The target is a WYL domain-containing protein from Sphingopyxis.

Target sequence: MNIIELAVEALDRAIPLCILYEGKPKTIEVHAVGLSVKDNAPVIRGFQIDGEASRPLPCWALLRVDKIEEAGFGTPTSDAPRPGYVQGDKQMSKIIREIVL

Starting antibody Fv, with heavy chain (HC) and light chain (LC) each numbered sequentially: VH: EVQLQQSGAELVKPGASVKISCKASGYTFTDYWMNWVKQSRGKSLEWIGYIDPEDGNTNYNQRFKGKATLTVDKSSSTAYIQLNSLTSEDSAVYYCARIKRGRSQGMDYWGQGTSVTVSS VL: DIVMTQTTSSLSASLGDRVTISCRASQDIVRVLNWYQQKPDGTVKLLLYYASRLASGVPSRFSGSGSGTDYSLTISNLEPEDIATYYCQQDFTLPTTFGGGTKLEIK

In silico complex, binder last:
């Protein structure tokens, strides 16, 4: 299953997505999947709840799909939608799927 | 109910320009991008571009850059396409169709189409 | 540009039949594929989005499937109002592109 399809399924089923991102494990709650305004490359808007991050957790992240090395479903508990998610993410040129608030 | 009402058929000469209108009603005009789609006789559908009525930002299929210009009038909830330097290859039916801003969830309402015939 | 191919340009079937219309993308479009119905009078309606999700008001006899590059639309229990041309569309990358259409006629 393609990483984009896994992310959409995680969003729709409210399941965390566990990824290896630039060699770092991350557990995220997917809020949107789309294309970046910078170069139209696939991106995921996630709320990171566990793993390695450069910022204190929990935190919002815009993650590039081309930097995800592995992906799988986490434990069956996602508390998305999280406060602070803004519908119509302005860093996406096109939204394939986004969480319903 | 949602409606997209397009202006009437156009018969024009080569080299001329035409401007087609698409008046929206029954929804918040700025919540949706407006697409324009060309269908030549007996042919498939061809995406021309979209315009975001909120800020006037446009995105064109490269094949239609210089041919088509998309604009909106927010006060009248109307989108426009202007086609320039018309040739017989521009003869087609032109549709407007809305899509939820920034989404790929499909064009859920279409105008009735406007026939443009370019003849000598 | 992503080329969308519907190899069957026309199809004939009987009322009550089940028909399947195929659509192939020139590259992986990750299920970002829509289906449209164009009636003979030119009226266009959205049937399905994201390969398999029904648009509002569309009867459940319409269904969609596929992933990667290969997609299909299935119409079960054909009705007279299903006389139309059916188009697939990828909306994964710009420019969004359409298949060539499949015209469905009822015997």

All structures and binding outcomes described here are computed predictions, not measurements.

## Step 1

For HC G102Q with LC R31L, predicted binding is lower than for the starting design, which remains the incumbent. In that design, HC G102 in CDR-H3 forms a main-chain hydrogen bond with target I95, and LC R31 in CDR-L1 rests against target E5. Leucine removes a positive charge beside this glutamate, a possible cost, but the variant cannot be placed reliably and neither substitution is tested alone.

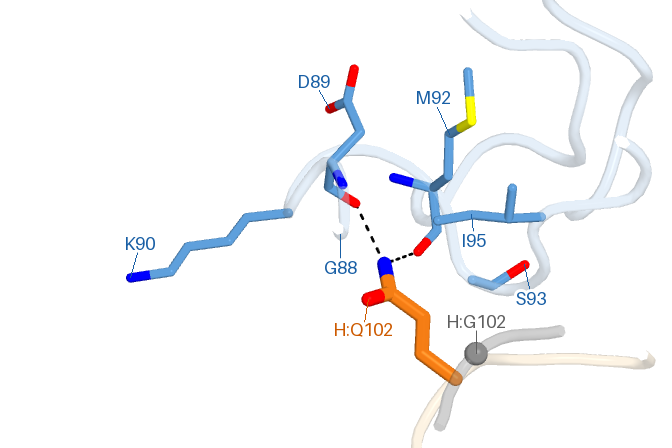
HC G102Q near target D89, M92 and I95, with the old side chain in gray, the new one in orange and target residues in blue. Throughout, dashed lines are the polar contacts of just the one model drawn; the text goes by what most predictions agree on, which may be fewer bonds.

## Step 2

As a result of HC R103H and S104I with LC V32M and Y50N, predicted affinity falls, and the incumbent stays. HC R103 covers target I95 and forms a salt bridge with target E98, which the shorter, mostly neutral histidine is unlikely to reproduce. HC S104 hydrogen-bonds to target I95 through its backbone, while LC V32 and Y50 both meet target I96. The variant's docking is uncertain, leaving the cause unresolved.

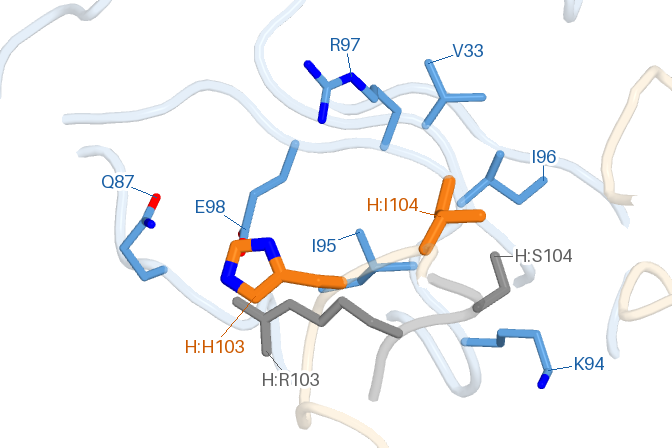
HC S104I and R103H, overlaid on the earlier pose, near target K94, I95 and E98.

## Step 3

Introduce HC S104G and LC D91F, and modelled binding declines, so neither is kept. HC S104 lies against target K94, which forms a salt bridge with LC D91 in CDR-L3. Glycine loosens the loop and phenylalanine removes the lysine's counter-charge. Either could matter, but no dependable complex emerges.

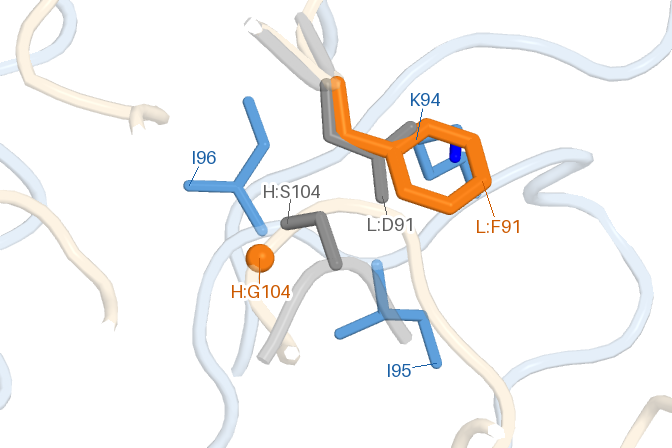
HC S104G and LC D91F, overlaid on the earlier pose, near target K94, I95 and I96.

## Step 4

For HC G102Q with HC R103Y, predicted binding is much higher, and this variant becomes the incumbent. HC Q102 keeps glycine's main-chain bond to target I95, adds hydrogen bonds to the backbone of target D89 and M92, and lies along target S93 through I95. HC Y103 still covers target I95, trades the salt bridge for a hydrogen bond and packing with target E98, and bonds to the backbone of target G88.

Neutral polar groups appear well suited to this exposed target backbone, although the pair shares the credit. Since HC G102Q also appears in step 1, its effect evidently depends on the accompanying substitution, or LC R31L causes the earlier loss.

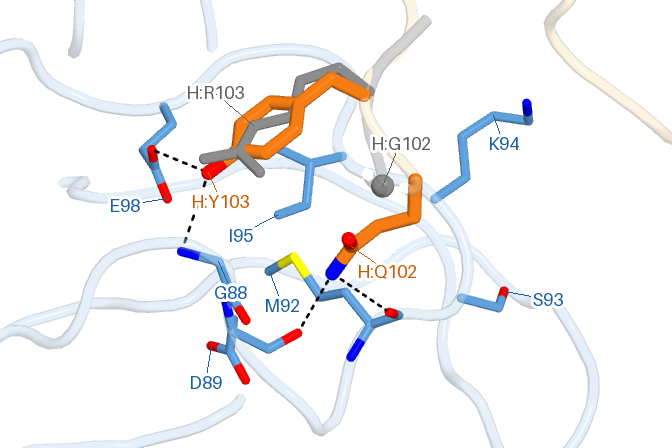
HC G102Q and R103Y near target G88, D89, M92, I95 and E98.

## Step 5

As a result of HC S104R and LC D91L, predicted affinity drops sharply, and the incumbent is retained. There, HC S104 bonds to the main chain of target I95, and LC D91 holds target K94 by a salt bridge and a backbone hydrogen bond. The variant has no well-defined binding mode. Adding a positive charge near the lysine while removing its acidic partner is plausibly unfavorable.

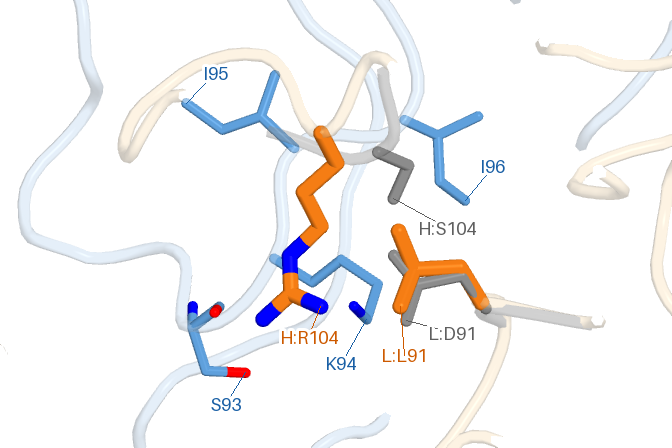
HC S104R and LC D91L, overlaid on the earlier pose, near target S93, K94 and I95.

## Step 6

Introduce HC S104F and LC D91Y, and modelled binding declines steeply, leaving the incumbent in place. The same contacts with target K94 and I95 are at stake, and again the antibody is not placed reliably. The rings may crowd the site, but the loss of the acid, shared with steps 3 and 5, offers a simpler inference.

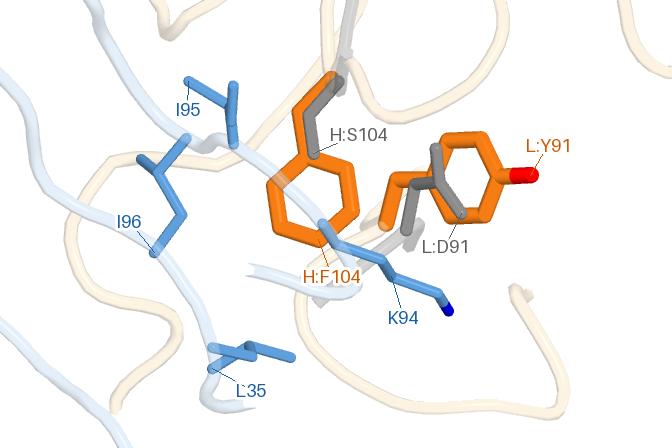
HC S104F and LC D91Y near target L35, K94, I95 and I96.

## Step 7

For LC V30H with LC Y50W, predicted binding is much lower, and both are discarded. LC V30 sits against target N2 and I4, whereas histidine keeps I4 and exchanges N2 for target P42. Tryptophan in CDR-L2 retains tyrosine's contacts with target V8 and I96 and adds target E5. Meanwhile, HC Q102 slips from target S93 and K94 toward G88, and HC Y103 loses its bond to target G88. The LC substitutions may therefore disturb the seating of CDR-H3.

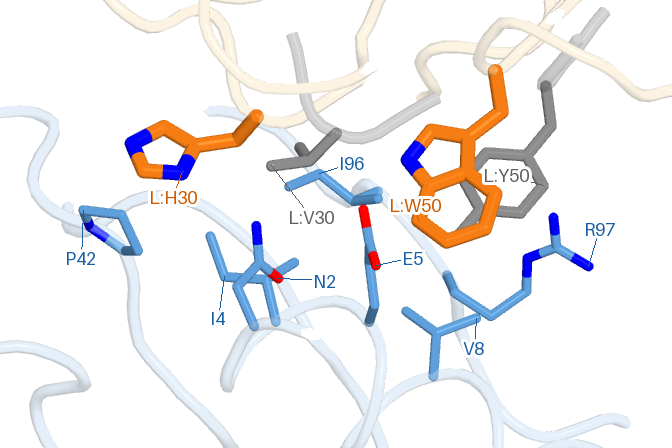
LC Y50W and V30H near target N2, I4, V8, P42 and I96.

## Step 8

As a result of HC Q105L and LC P95D, predicted affinity rises, giving a new incumbent. Neither position, in CDR-H3 and CDR-L3 respectively, contacts the target consistently before or after. However, the neighboring LC L94 gains packing against target N40, S93 and K94, while LC R53 loses its packing against target R97. Replacing proline may let CDR-L3 settle differently, but any such benefit is indirect and cannot be separated from the HC substitution.

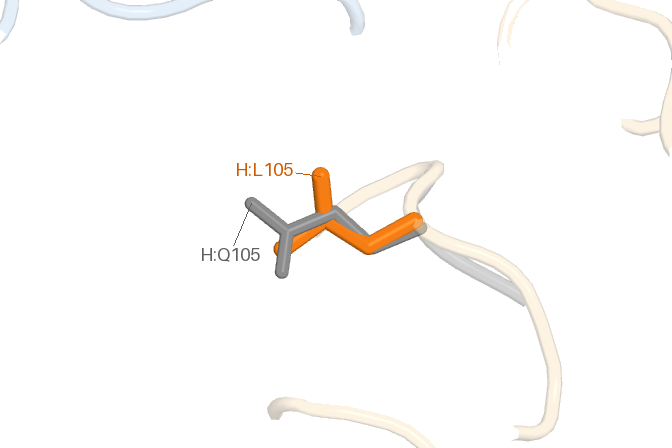
HC Q105L, with no target residue close enough to be drawn.

## Step 9

Introduce LC R53Q and F92I, and modelled binding declines, so the incumbent stands. LC R53 forms a salt bridge with target D12 but also sits near the like-charged target R97. Glutamine gives up both interactions and only grazes R97. LC F92 spans target I4 and I96, whereas isoleucine reaches only I96. Reduced hydrophobic coverage is a plausible cause, though the step does not isolate it.

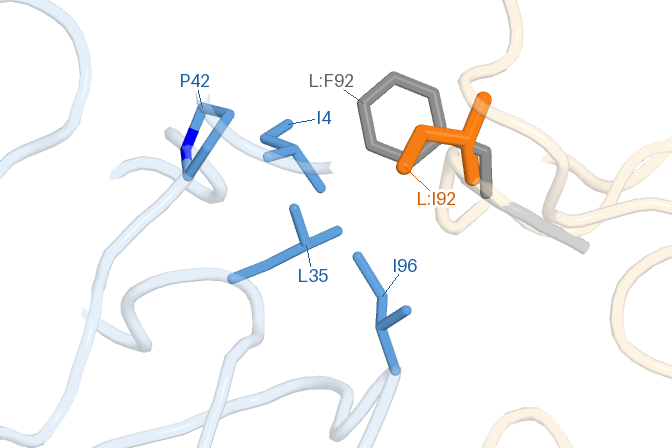
LC F92I near target I4, L35, P42 and I96.

## Step 10

For HC Q102D with HC Y103F, predicted binding is much lower, and the pair is dropped. Aspartate loses glutamine's contacts along target S93 through I95 and ends up near the like-charged target E98. Phenylalanine, lacking the hydroxyl, forms no hydrogen bond to target G88 or E98 and moves from target I95 toward V100. HC S104 also loses its main-chain bond to target I95, suggesting that CDR-H3 has slid along the target strand.

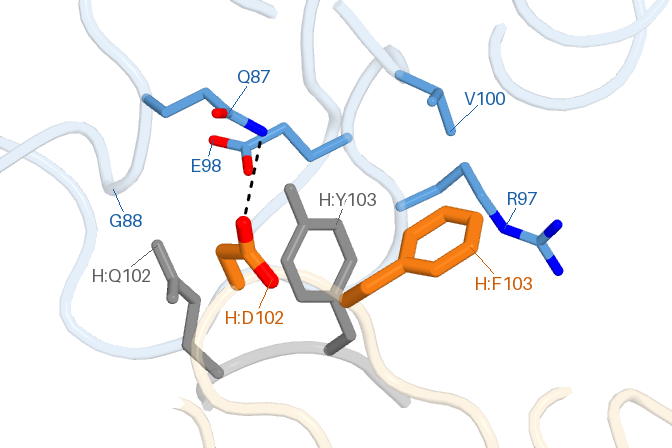
HC Q102D and Y103F near target G88, R97, E98 and V100, with the old binder overlaid on the new pose.

## Step 11

As a result of LC Y50I and L94Y, predicted affinity falls steeply, and the incumbent is unchanged. Isoleucine gives up tyrosine's contact with target V8 and merely brushes target I96 and R97. LC Y94 keeps target N40 but loses leucine's contacts with target S93 and K94. Contacts from LC V30, R31 and R53 to target N2, E5 and D12, respectively, also disappear, consistent with the LC loosening from the target's N-terminal segment.

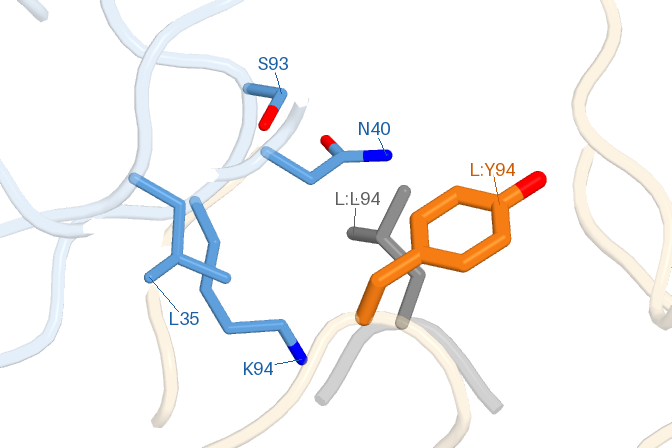
LC L94Y near target L35, N40, S93 and K94.

## Step 12

Introduce HC Y103F and LC Y50H, and modelled binding declines sharply, so neither is carried forward. Phenylalanine again removes the hydroxyl available to target G88 and E98, while histidine offers target V8 a smaller, more polar ring. The variant's placement is uncertain. Together with step 10, the result hints that HC 103 needs a polar tip, although HC Y103F is never tested alone.

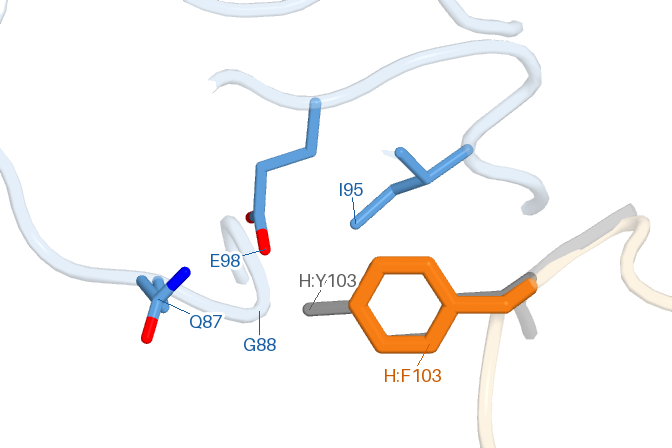
HC Y103F near target Q87, G88, I95 and E98.

## Step 13

For HC D55N, I99Q and Y103Q with LC R53T, predicted binding is higher, and all are carried into the new incumbent. HC Q103 keeps the packing against target I95 and the hydrogen bond to target E98, so the ring and its bond to target G88 appear dispensable. LC T53 makes no lasting contact, shedding both the salt bridge to target D12 and the proximity to target R97. This points toward LC F92I as the likelier liability in step 9.

HC 55 in CDR-H2 and HC 99 in CDR-H3 have no persistent target contact in either form. HC Q102 exchanges packing against target S93 and K94 for G88 and regains a hydrogen bond to the target M92 backbone, while LC T93 gains a backbone bond to target K94. No single substitution can be credited.

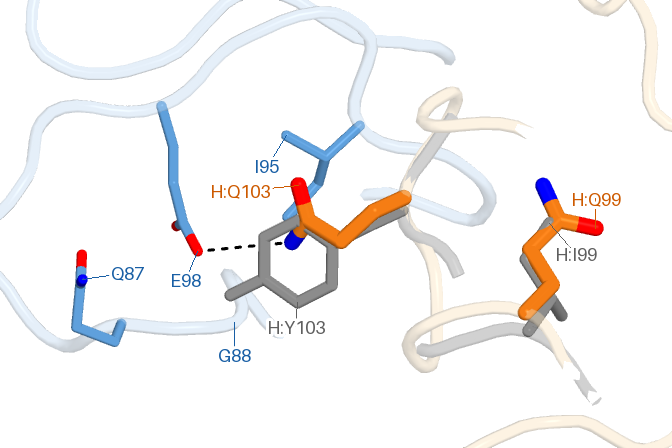
HC Y103Q and I99Q near target Q87, G88, I95 and E98.

## Step 14

As a result of LC V30I and D91Q, predicted affinity drops greatly, and the incumbent remains. Isoleucine keeps target I4 but trades target N2 for E5 and I96, and LC R31 loses its contact with target E5. Glutamine preserves the backbone hydrogen bond to target K94 but not the salt bridge. Every variant lacking LC D91 fares worse, suggesting that the charge matters, although each carries another substitution.

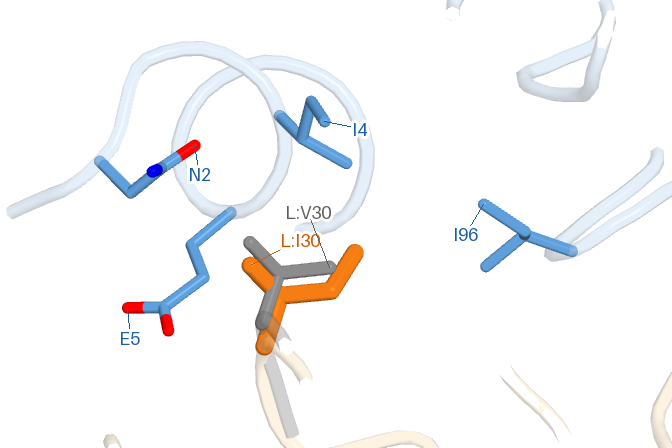
LC V30I near target N2, I4, E5 and I96.

## Step 15

Introduce HC S104R with LC Y50W, F92V and L94R, and modelled binding declines heavily, so the set is rejected. No credible complex is obtained. Valine probably cannot span target I4 and I96 as LC F92 does, and tryptophan adds bulk beside target V8. The arginines replace residues that meet target S93 through I95, and could repel target K94.

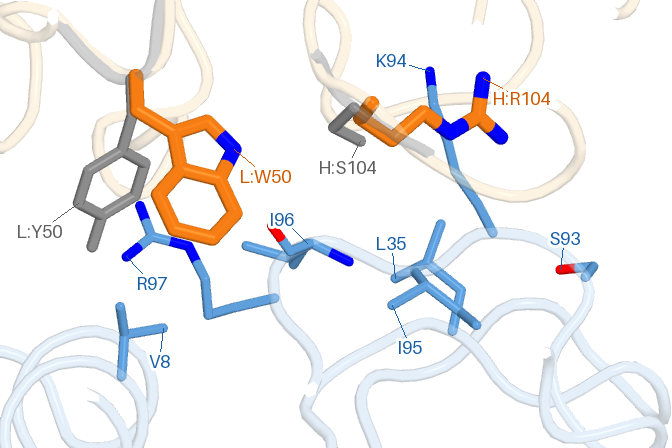
LC Y50W and HC S104R, overlaid on the earlier pose, near target V8, K94, I95 and I96.

## Step 16

For LC V30K with LC Y50S, predicted binding is much lower, and the incumbent is kept. Lysine places a charge where valine meets target N2 and I4, and serine removes the ring that covers target V8. Both plausibly erode hydrophobic contact with the target helix, but the docking is too uncertain to confirm this.

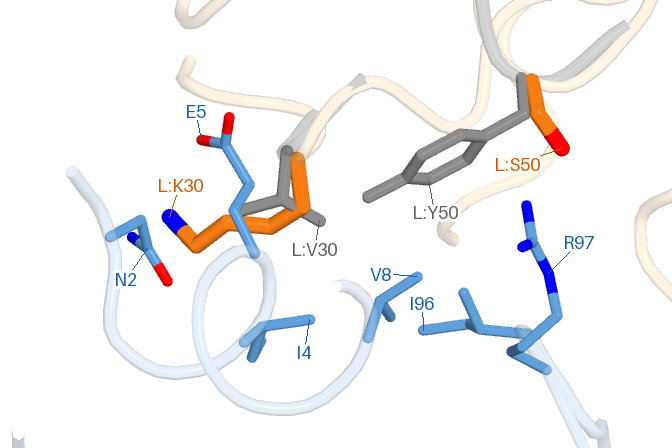
LC V30K and Y50S, overlaid on the earlier pose, near target N2, I4 and V8.

## Final design and target preferences

The best design is the step 13 variant, which has a confidently modelled interface and is predicted to bind far better than the start. It carries HC D55N, I99Q, G102Q, R103Q and Q105L, with LC R53T and P95D.

Final sequence: VH: EVQLQQSGAELVKPGASVKISCKASGYTFTDYWMNWVKQSRGKSLEWIGYIDPENGNTNYNQRFKGKATLTVDKSSSTAYIQLNSLTSEDSAVYYCARQKRQQSLGMDYWGQGTSVTVSS VL: DIVMTQTTSSLSASLGDRVTISCRASQDIVRVLNWYQQKPDGTVKLLLYYASTLASGVPSRFSGSGSGTDYSLTISNLEPEDIATYYCQQDFTLDTTFGGGTKLEIK

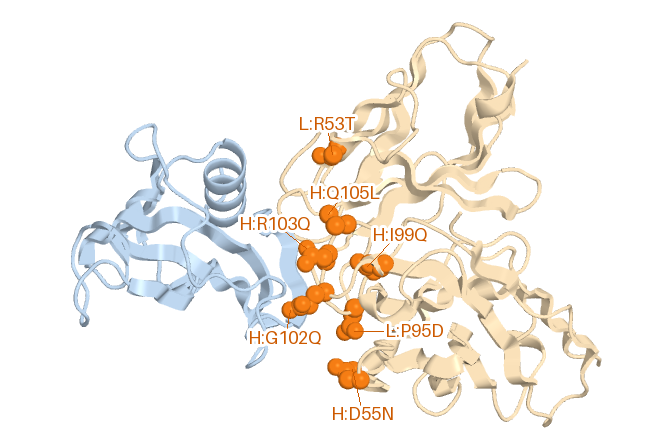
The whole final complex, with the target in pale blue, the binder in pale orange and side chains that differ from the start as orange spheres.

The predictions favor a CDR-H3 that pairs with the backbone of target I95 through HC 102 and 104, with serine retained at 104. Glutamine at HC 102 reaches the backbone of target D89 and M92. HC 103 is best served by a neutral hydrogen-bonding side chain, glutamine or tyrosine, that covers target I95 and engages target E98.

On the LC, they favor aspartate at 91 opposite target K94, with leucine at 94 alongside. The hydrophobic patch of target I4, V8 and I96 is best matched by LC V30, V32, Y50 and F92, while the salt bridge to target D12 appears optional.

The predictions disfavor removing the LC 91 charge, placing an acid at HC 102 or phenylalanine at HC 103, and replacing HC S104 or LC V30, Y50, F92 or L94 with the residues tried. All of these preferences are inferred from substitutions made in combination.